Designing a small binder for a RES family NAD+ phosphorylase

How does a helical protein grip a surface where oily side chains, exposed backbone and charges of both signs lie close together? Covering the oily groups is favorable, but any polar group buried along with them loses its water and needs a new partner. This is the problem posed by our site on a RES family NAD+ phosphorylase from Pseudoxanthomonas. Every structure and binding outcome here is a computational prediction, not a measurement.

Target sequence: MDTITAFQIDQQDRREDLFTPTCTPARWTSGRCPAVYASCAASTALLEFLVHQELVPSTLCCGRLALRADAITTLDVLPEGWNDWPYRPDVQQLGDDWLVSCQALALRIPSAVAPASFNLLINPRHPAYSECALQFVESFRADTRLRR

Starting binder, 86 residues: GKKNKKTLKKILKMLEEGDPSDLAIVSFNLKQVQRRKGTPLAKKYLKELEKPGFKKAMKNVLKDEEAQEFVVKKLKKMIKELLKEE

Modelled complex:
């Protein structure tokens, strides 16, 4: 069975909370449904973390979650303005509707912060979520050039 | 550790609330606790969650009440026994 790896990066003291479902507003969800938001590459996960930081912590952690590759759906058509800031309610509604449909484990969506890069909107209420595996959590220091 | 105990209590509460849509979350988090603990009991239970019978029941948990009852019973027993080790 083919798998892919999804990544999350956070500050070190949050390492135990990696891949914990949240009901937090994001680009592709209003937060009314539990979701796990992750990236298809560790570099993308780092950029997604950094864009939300006023001050970059000195020690970070990176988690790796294995998912079945055949449980991922790709969005066929991107809504206009999907990458706007602040987040668009119609884009959030699209993600919410997808989560409620529960037709697949994860939705592959483009990253607004890294070109040619992708995130995953993972539905923890899909039964295939139980087959996911947290493979490894690695601590690392943020490069000093990233810190202000 | 106390992270394991906190997680076990949280997922037991989710089971008691009875929402079948939460069963995959409970199973995933239980597996993570089992992997972190690494005790003989935790390893035994992790193997039980990987058996085809349990996987088949979990796959049908949103639609099949017998699958729901089977999964809930298994997960609740494992969580309670692992809590005794904490």

Each mutant is made from, and compared with, the best design so far, called the working design. Mutations always refer to the binder.

1. What happens with A24Y, which puts a large ring where a helix 2 alanine rests against the target's P127? The predicted loss is large, and no reliable binding arrangement emerges. Tyrosine probably needs more room than this spot offers.

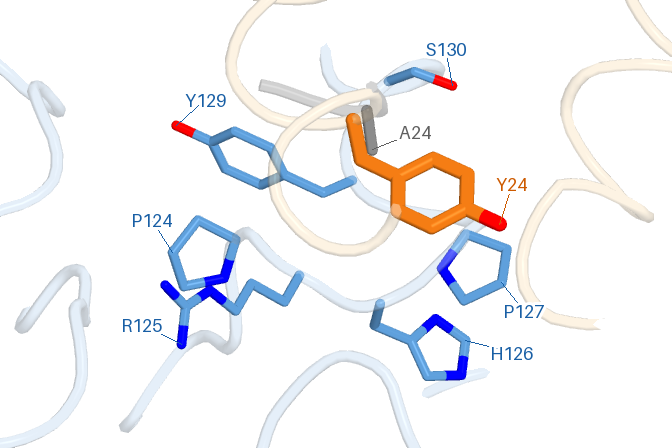
A24Y near target residues P124 to P127, Y129 and S130, with the old side chain gray, the new one orange and the target blue. Dashes in these pictures mark polar contacts in a single prediction; some don't hold up in repeat predictions, and the text doesn't count them.

2. K3, in helix 1, lies against the target's E16; does it matter if K3R supplies a different positive group? Predicted affinity is higher, and this mutant becomes the working design. R3 still rests on E16, and its broad guanidinium group may suit the carboxylate better.

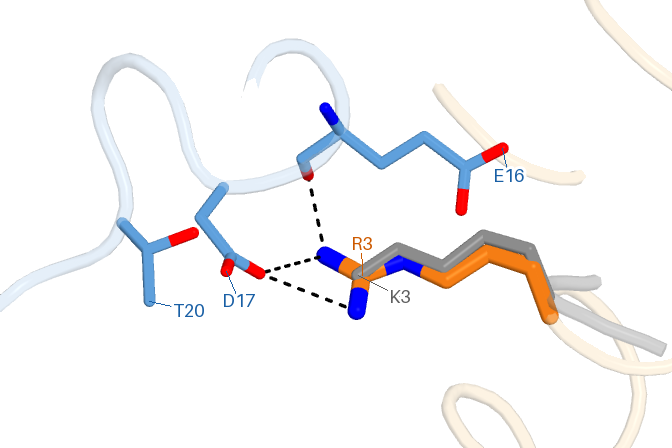
K3R with the target's E16, D17 and T20.

3. I11, also in helix 1, has no lasting contact with the target, so what does I11S do? It is predicted to destabilize the complex greatly, leaving the binder's placement uncertain. Contacts cannot explain this, but the isoleucine may support the binder's own fold.

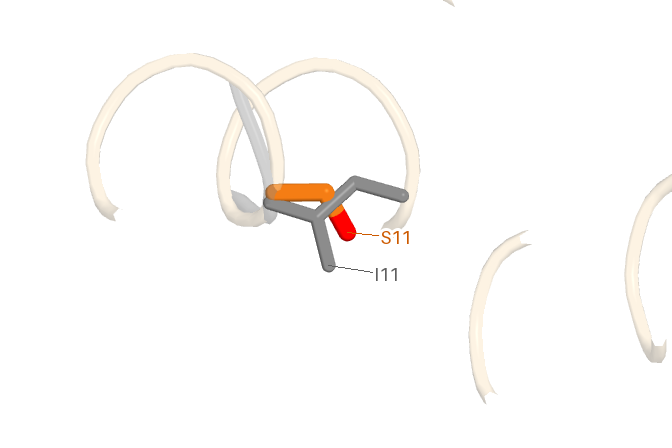
I11S overlaid on the earlier design's pose, with no target residue near enough to draw.

4. In helix 2, D22 forms a salt bridge with the target's R125, and A24 touches its P127. How do D22E and A24G fare together? They come out far behind in the prediction, with no dependable complex. A longer acid could misalign the bridge and glycine could loosen the helix, but this mutant cannot separate the two.

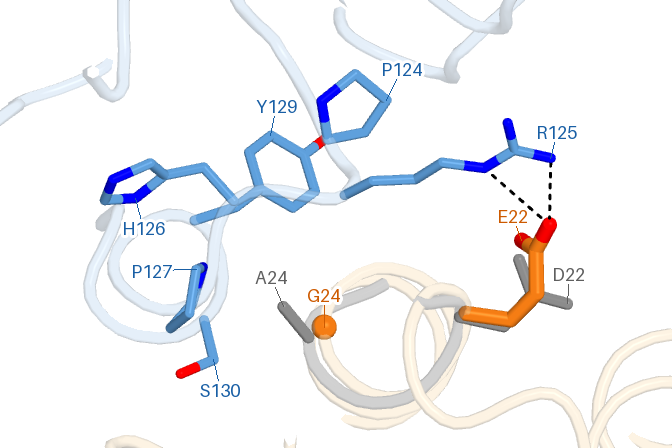
A24G and D22E near the target's P124 to P127, Y129 and S130.

5. How does A24W change the alanine's contact with the target's P127? Predicted affinity is much lower, and the binder finds no convincing position. Aromatic rings often stack well on proline, but here there appears to be no space for one.

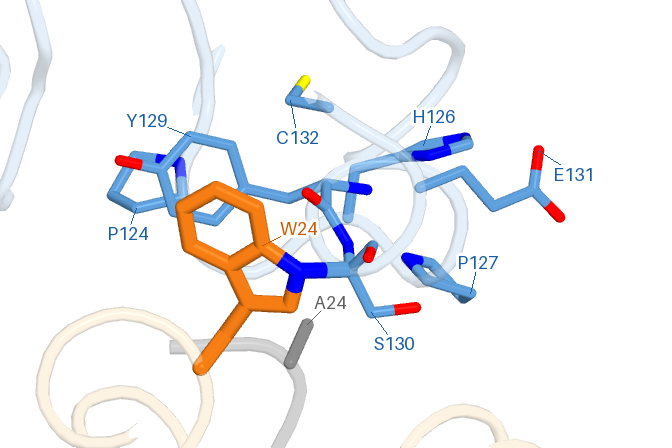
A24W near the target's P124, H126, P127 and Y129 to C132.

6. K55, in helix 4, only grazes the target's E131 in the working design. What follows when K55Q removes its charge? The result is a large predicted loss. Q55 makes no lasting target contact, although the binder's Q32 now meets the target's L134. The lysine's attraction to E131 may matter even without close contact.

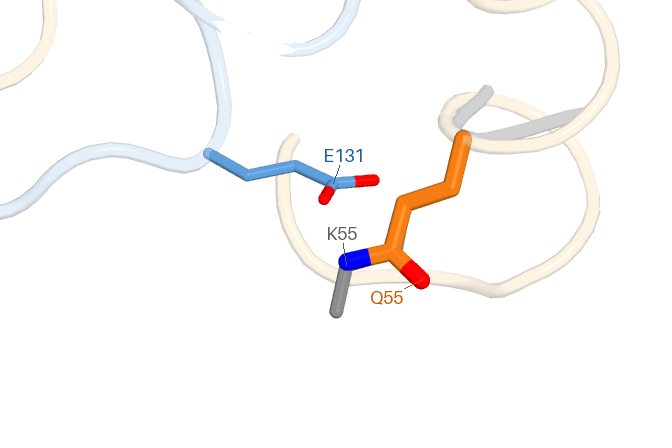
K55Q with the target's E131.

7. What about A24G alone, which removes the methyl group touching the target's P127? It falls far behind in the prediction, with no trustworthy placement, so this mutation is damaging even without D22E. Glycine probably both leaves a gap and weakens the helix.

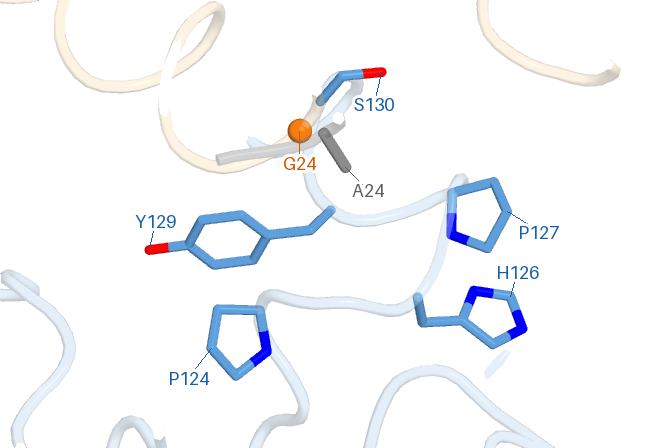
A24G near the target's P124, H126, P127, Y129 and S130.

8. F28, in helix 2, sits on the target's L65, Y129 and C132, while K59, in helix 4, brushes its P127. What do F28L and K59E do together? Predicted affinity is about unchanged, and the working design stays. L28 keeps Y129 and C132 but loses L65, and E59 lies near the target's like-charged E131. Meanwhile the binder's A24 gains contact with the target's Y129 and S130, and its I25 with Y129, which may compensate.

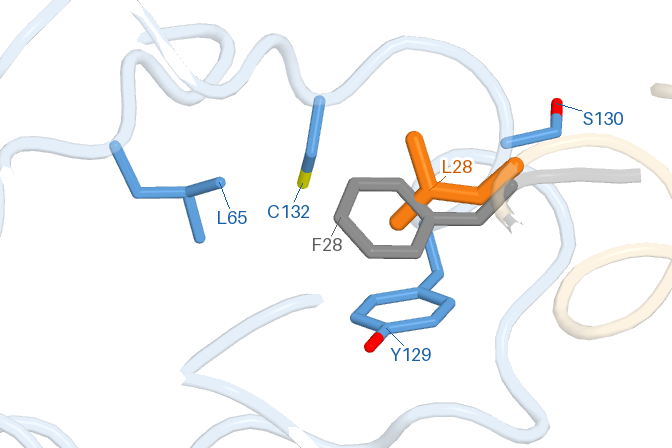
F28L with the target's L65, Y129, S130 and C132.

9. Suppose A24G is paired with M58Y, changing both the alanine on the target's P127 and a helix 4 methionine on its S130? The pair is predicted to destabilize the complex severely, and no clear arrangement results. A24G does this alone, so we learn little about tyrosine at 58.

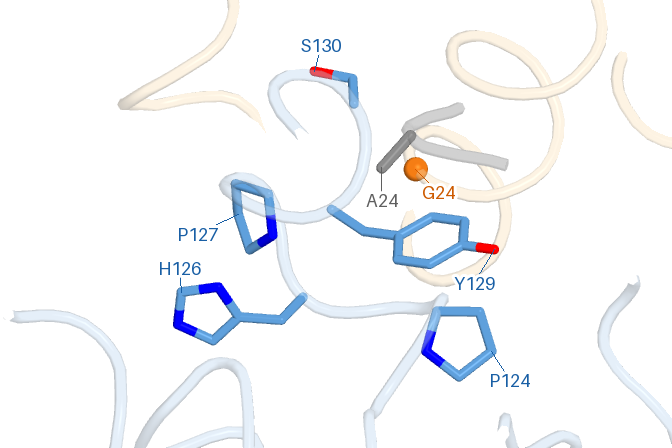
A24G beside the target's P124, H126, P127, Y129 and S130.

10. G1 has no lasting target contact, whereas A24 touches the target's P127; how does G1N combine with A24Y? Again the predicted loss is large and the placement unresolved. A24Y is enough to account for it, and G1N offers no visible rescue.

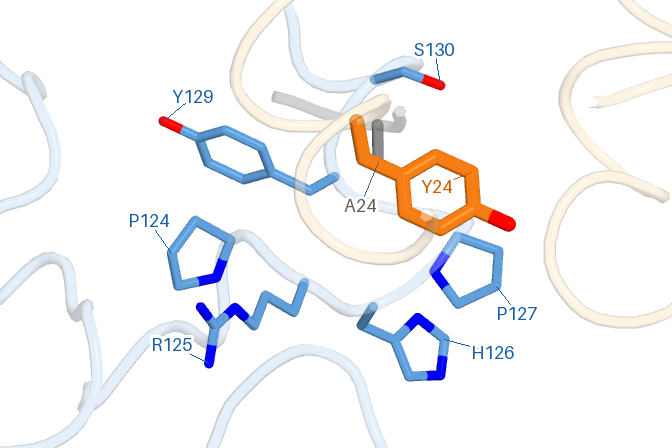
A24Y beside the target's P124 to P127, Y129 and S130.

11. What does F28V do to the patch formed by the target's L65, Y129 and C132, which the phenylalanine covers? Predicted affinity drops sharply. V28 touches the target's Y129 and S130 but misses L65 and C132. The binder's A24 also gains Y129 and S130, and its D19 forms a salt bridge with the target's R125, evidently without making up the difference. Valine is probably too short, and it favors helices less than leucine does.

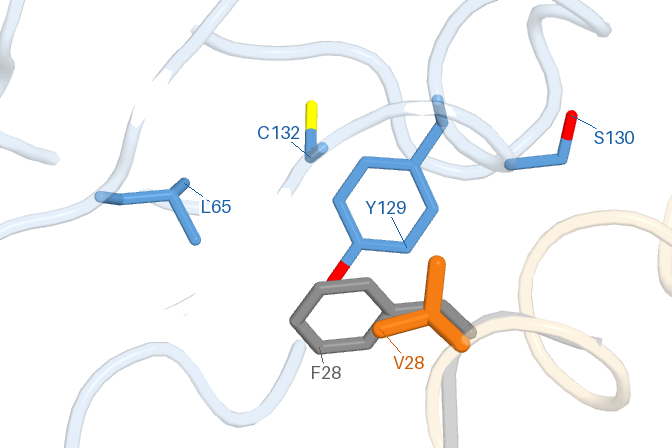
F28V with the target's L65, Y129, S130 and C132.

12. M58 rests on the target's S130, so how does M58L, a swap of similar size, turn out? It comes out far behind in the prediction, without a credible bound position. Methionine's flexible, unbranched chain may fit where a branched one cannot.

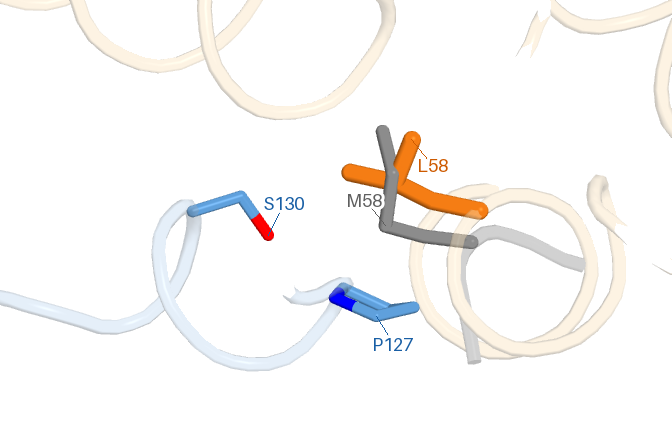
M58L with the target's P127 and S130.

13. What if A24S adds a hydroxyl to the side chain touching the target's P127? This is a predicted loss, though milder than the others at this position. S24 keeps the P127 contact and hydrogen-bonds to the target's backbone at P124 and H126. Those bonds may not repay the cost of stripping water from the hydroxyl.

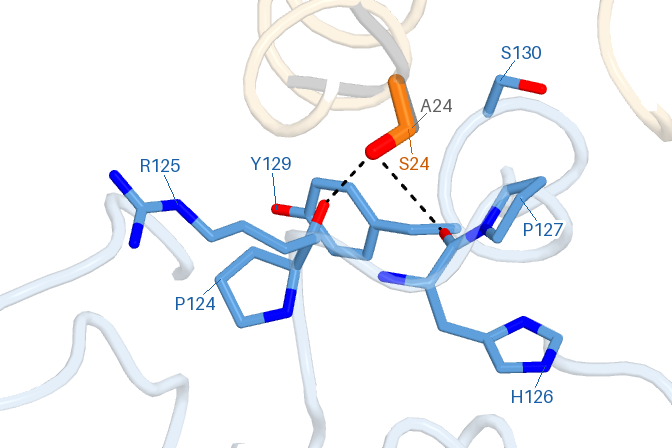
A24S with the target's P124 to P127, Y129 and S130.

14. And if F28Y adds a hydroxyl to the ring lying on the target's L65, Y129 and C132? The prediction is essentially level, so phenylalanine stays. Y28 keeps the same partners, and the binder's I25 gains the target's Y129. The ring seems to do the work, with the hydroxyl merely tolerated.

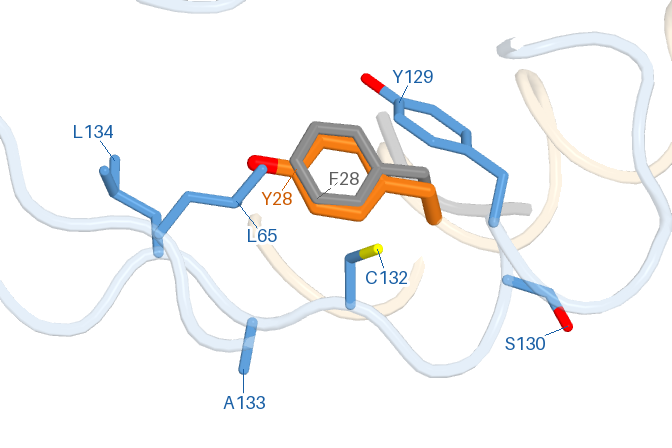
F28Y with the target's L65, Y129, S130 and C132 to L134.

15. K51 sits in a binder loop with no lasting target contact; what comes of K51S? It is predicted to stabilize the complex and is carried forward alongside K3R. S51 makes no steady contact either, though the binder's I25 now meets the target's Y129. That contact also appears in mutants with no predicted gain, so the cause remains unclear.

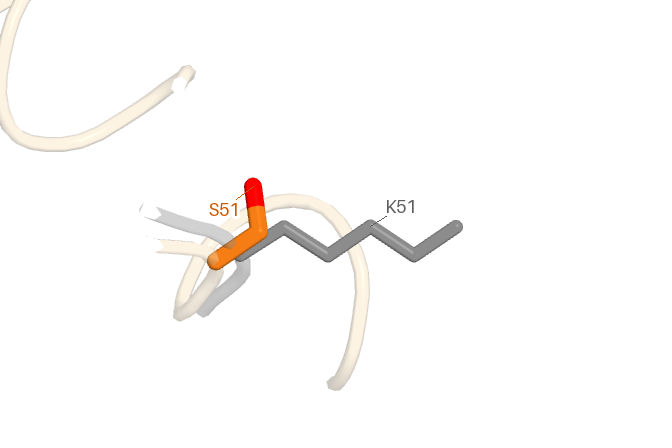
K51S, with no target residue near enough to draw.

16. In helix 2, S21 touches and hydrogen-bonds to the target's R125, while S27 skims its S130. What is the effect of S21Q with S27A? The pair comes out ahead in the prediction, and both join the working design. Q21 lies against R125 without the hydrogen bond, and A27 still only skims S130. Both new residues favor helices more than serine does, which may steady helix 2, but neither can be credited separately.

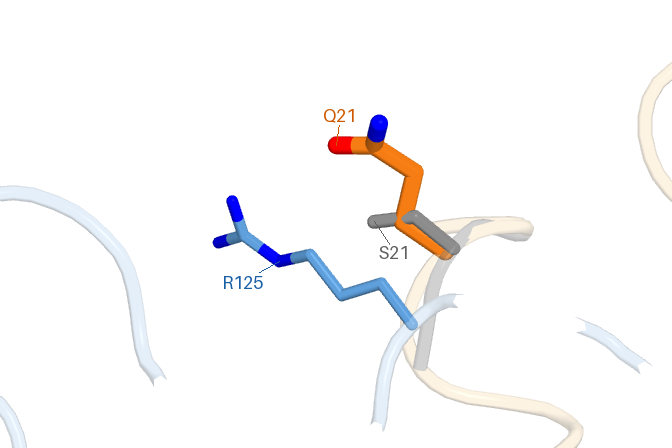
S21Q with the target's R125.

17. F28 now covers the target's L65, Y129, C132 and L134, and L62, in a binder loop, rests on its P127. How do F28L and L62I perform together? Predicted affinity is far lower. L28 loses L65 and L134, I62 hardly reaches P127, and the binder's V61 loses P127 too, while its D19 and D22 gain salt bridges with the target's R125. Since F28L was tolerated alongside K59E, L62I is a suspect, but the working design has changed and neither mutation is isolated.

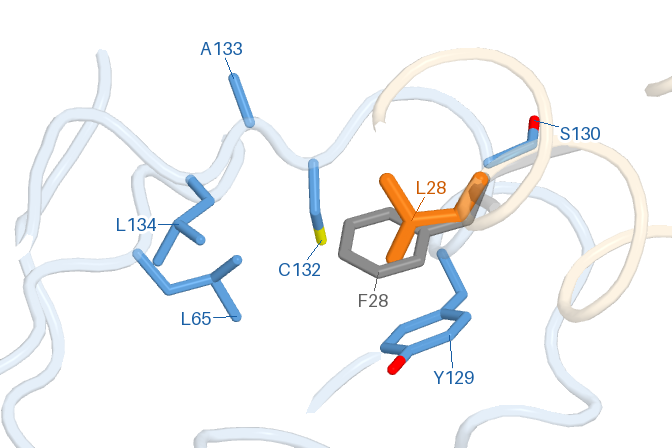
F28L beside the target's L65, Y129, S130 and C132 to L134.

The best design overall is mutant 16, which carries K3R, S21Q, S27A and K51S. It comes out far ahead of the start in the prediction, and its interface is modelled with confidence.

Final binder: GKRNKKTLKKILKMLEEGDPQDLAIVAFNLKQVQRRKGTPLAKKYLKELESPGFKKAMKNVLKDEEAQEFVVKKLKKMIKELLKEE

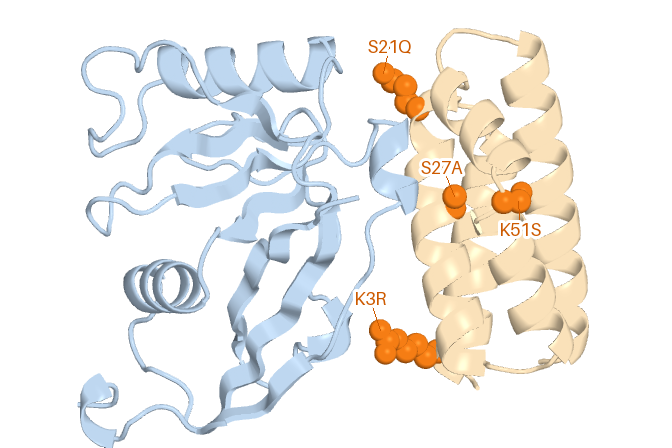
The whole final complex, with the target pale blue, the binder pale orange and side chains that differ from the start as orange spheres.

So what does this target want? The predictions favor close, mostly nonpolar packing from helix 2. Binder position 24 prefers alanine against the target's P127, over glycine, serine or a large ring. Position 28 suits phenylalanine or tyrosine across the target's L65, Y129 and C132; leucine is uncertain there and valine is disfavored. In the final model, the binder's I25 covers the target's P124 and Y129, M58 rests on S130, and V61 and L62 close around P127.

Polar side chains complete the modelled interface: the binder's R3 forms a salt bridge with the target's E16, Q21 lies on R125, K31 hydrogen-bonds to the backbone of S130, and Q32 meets L134. The predictions also favor keeping methionine over leucine at binder position 58, the positive charge at 55 and the hydrophobic I11. They argue against giving up snug packing for extra hydrogen bonds or salt bridges.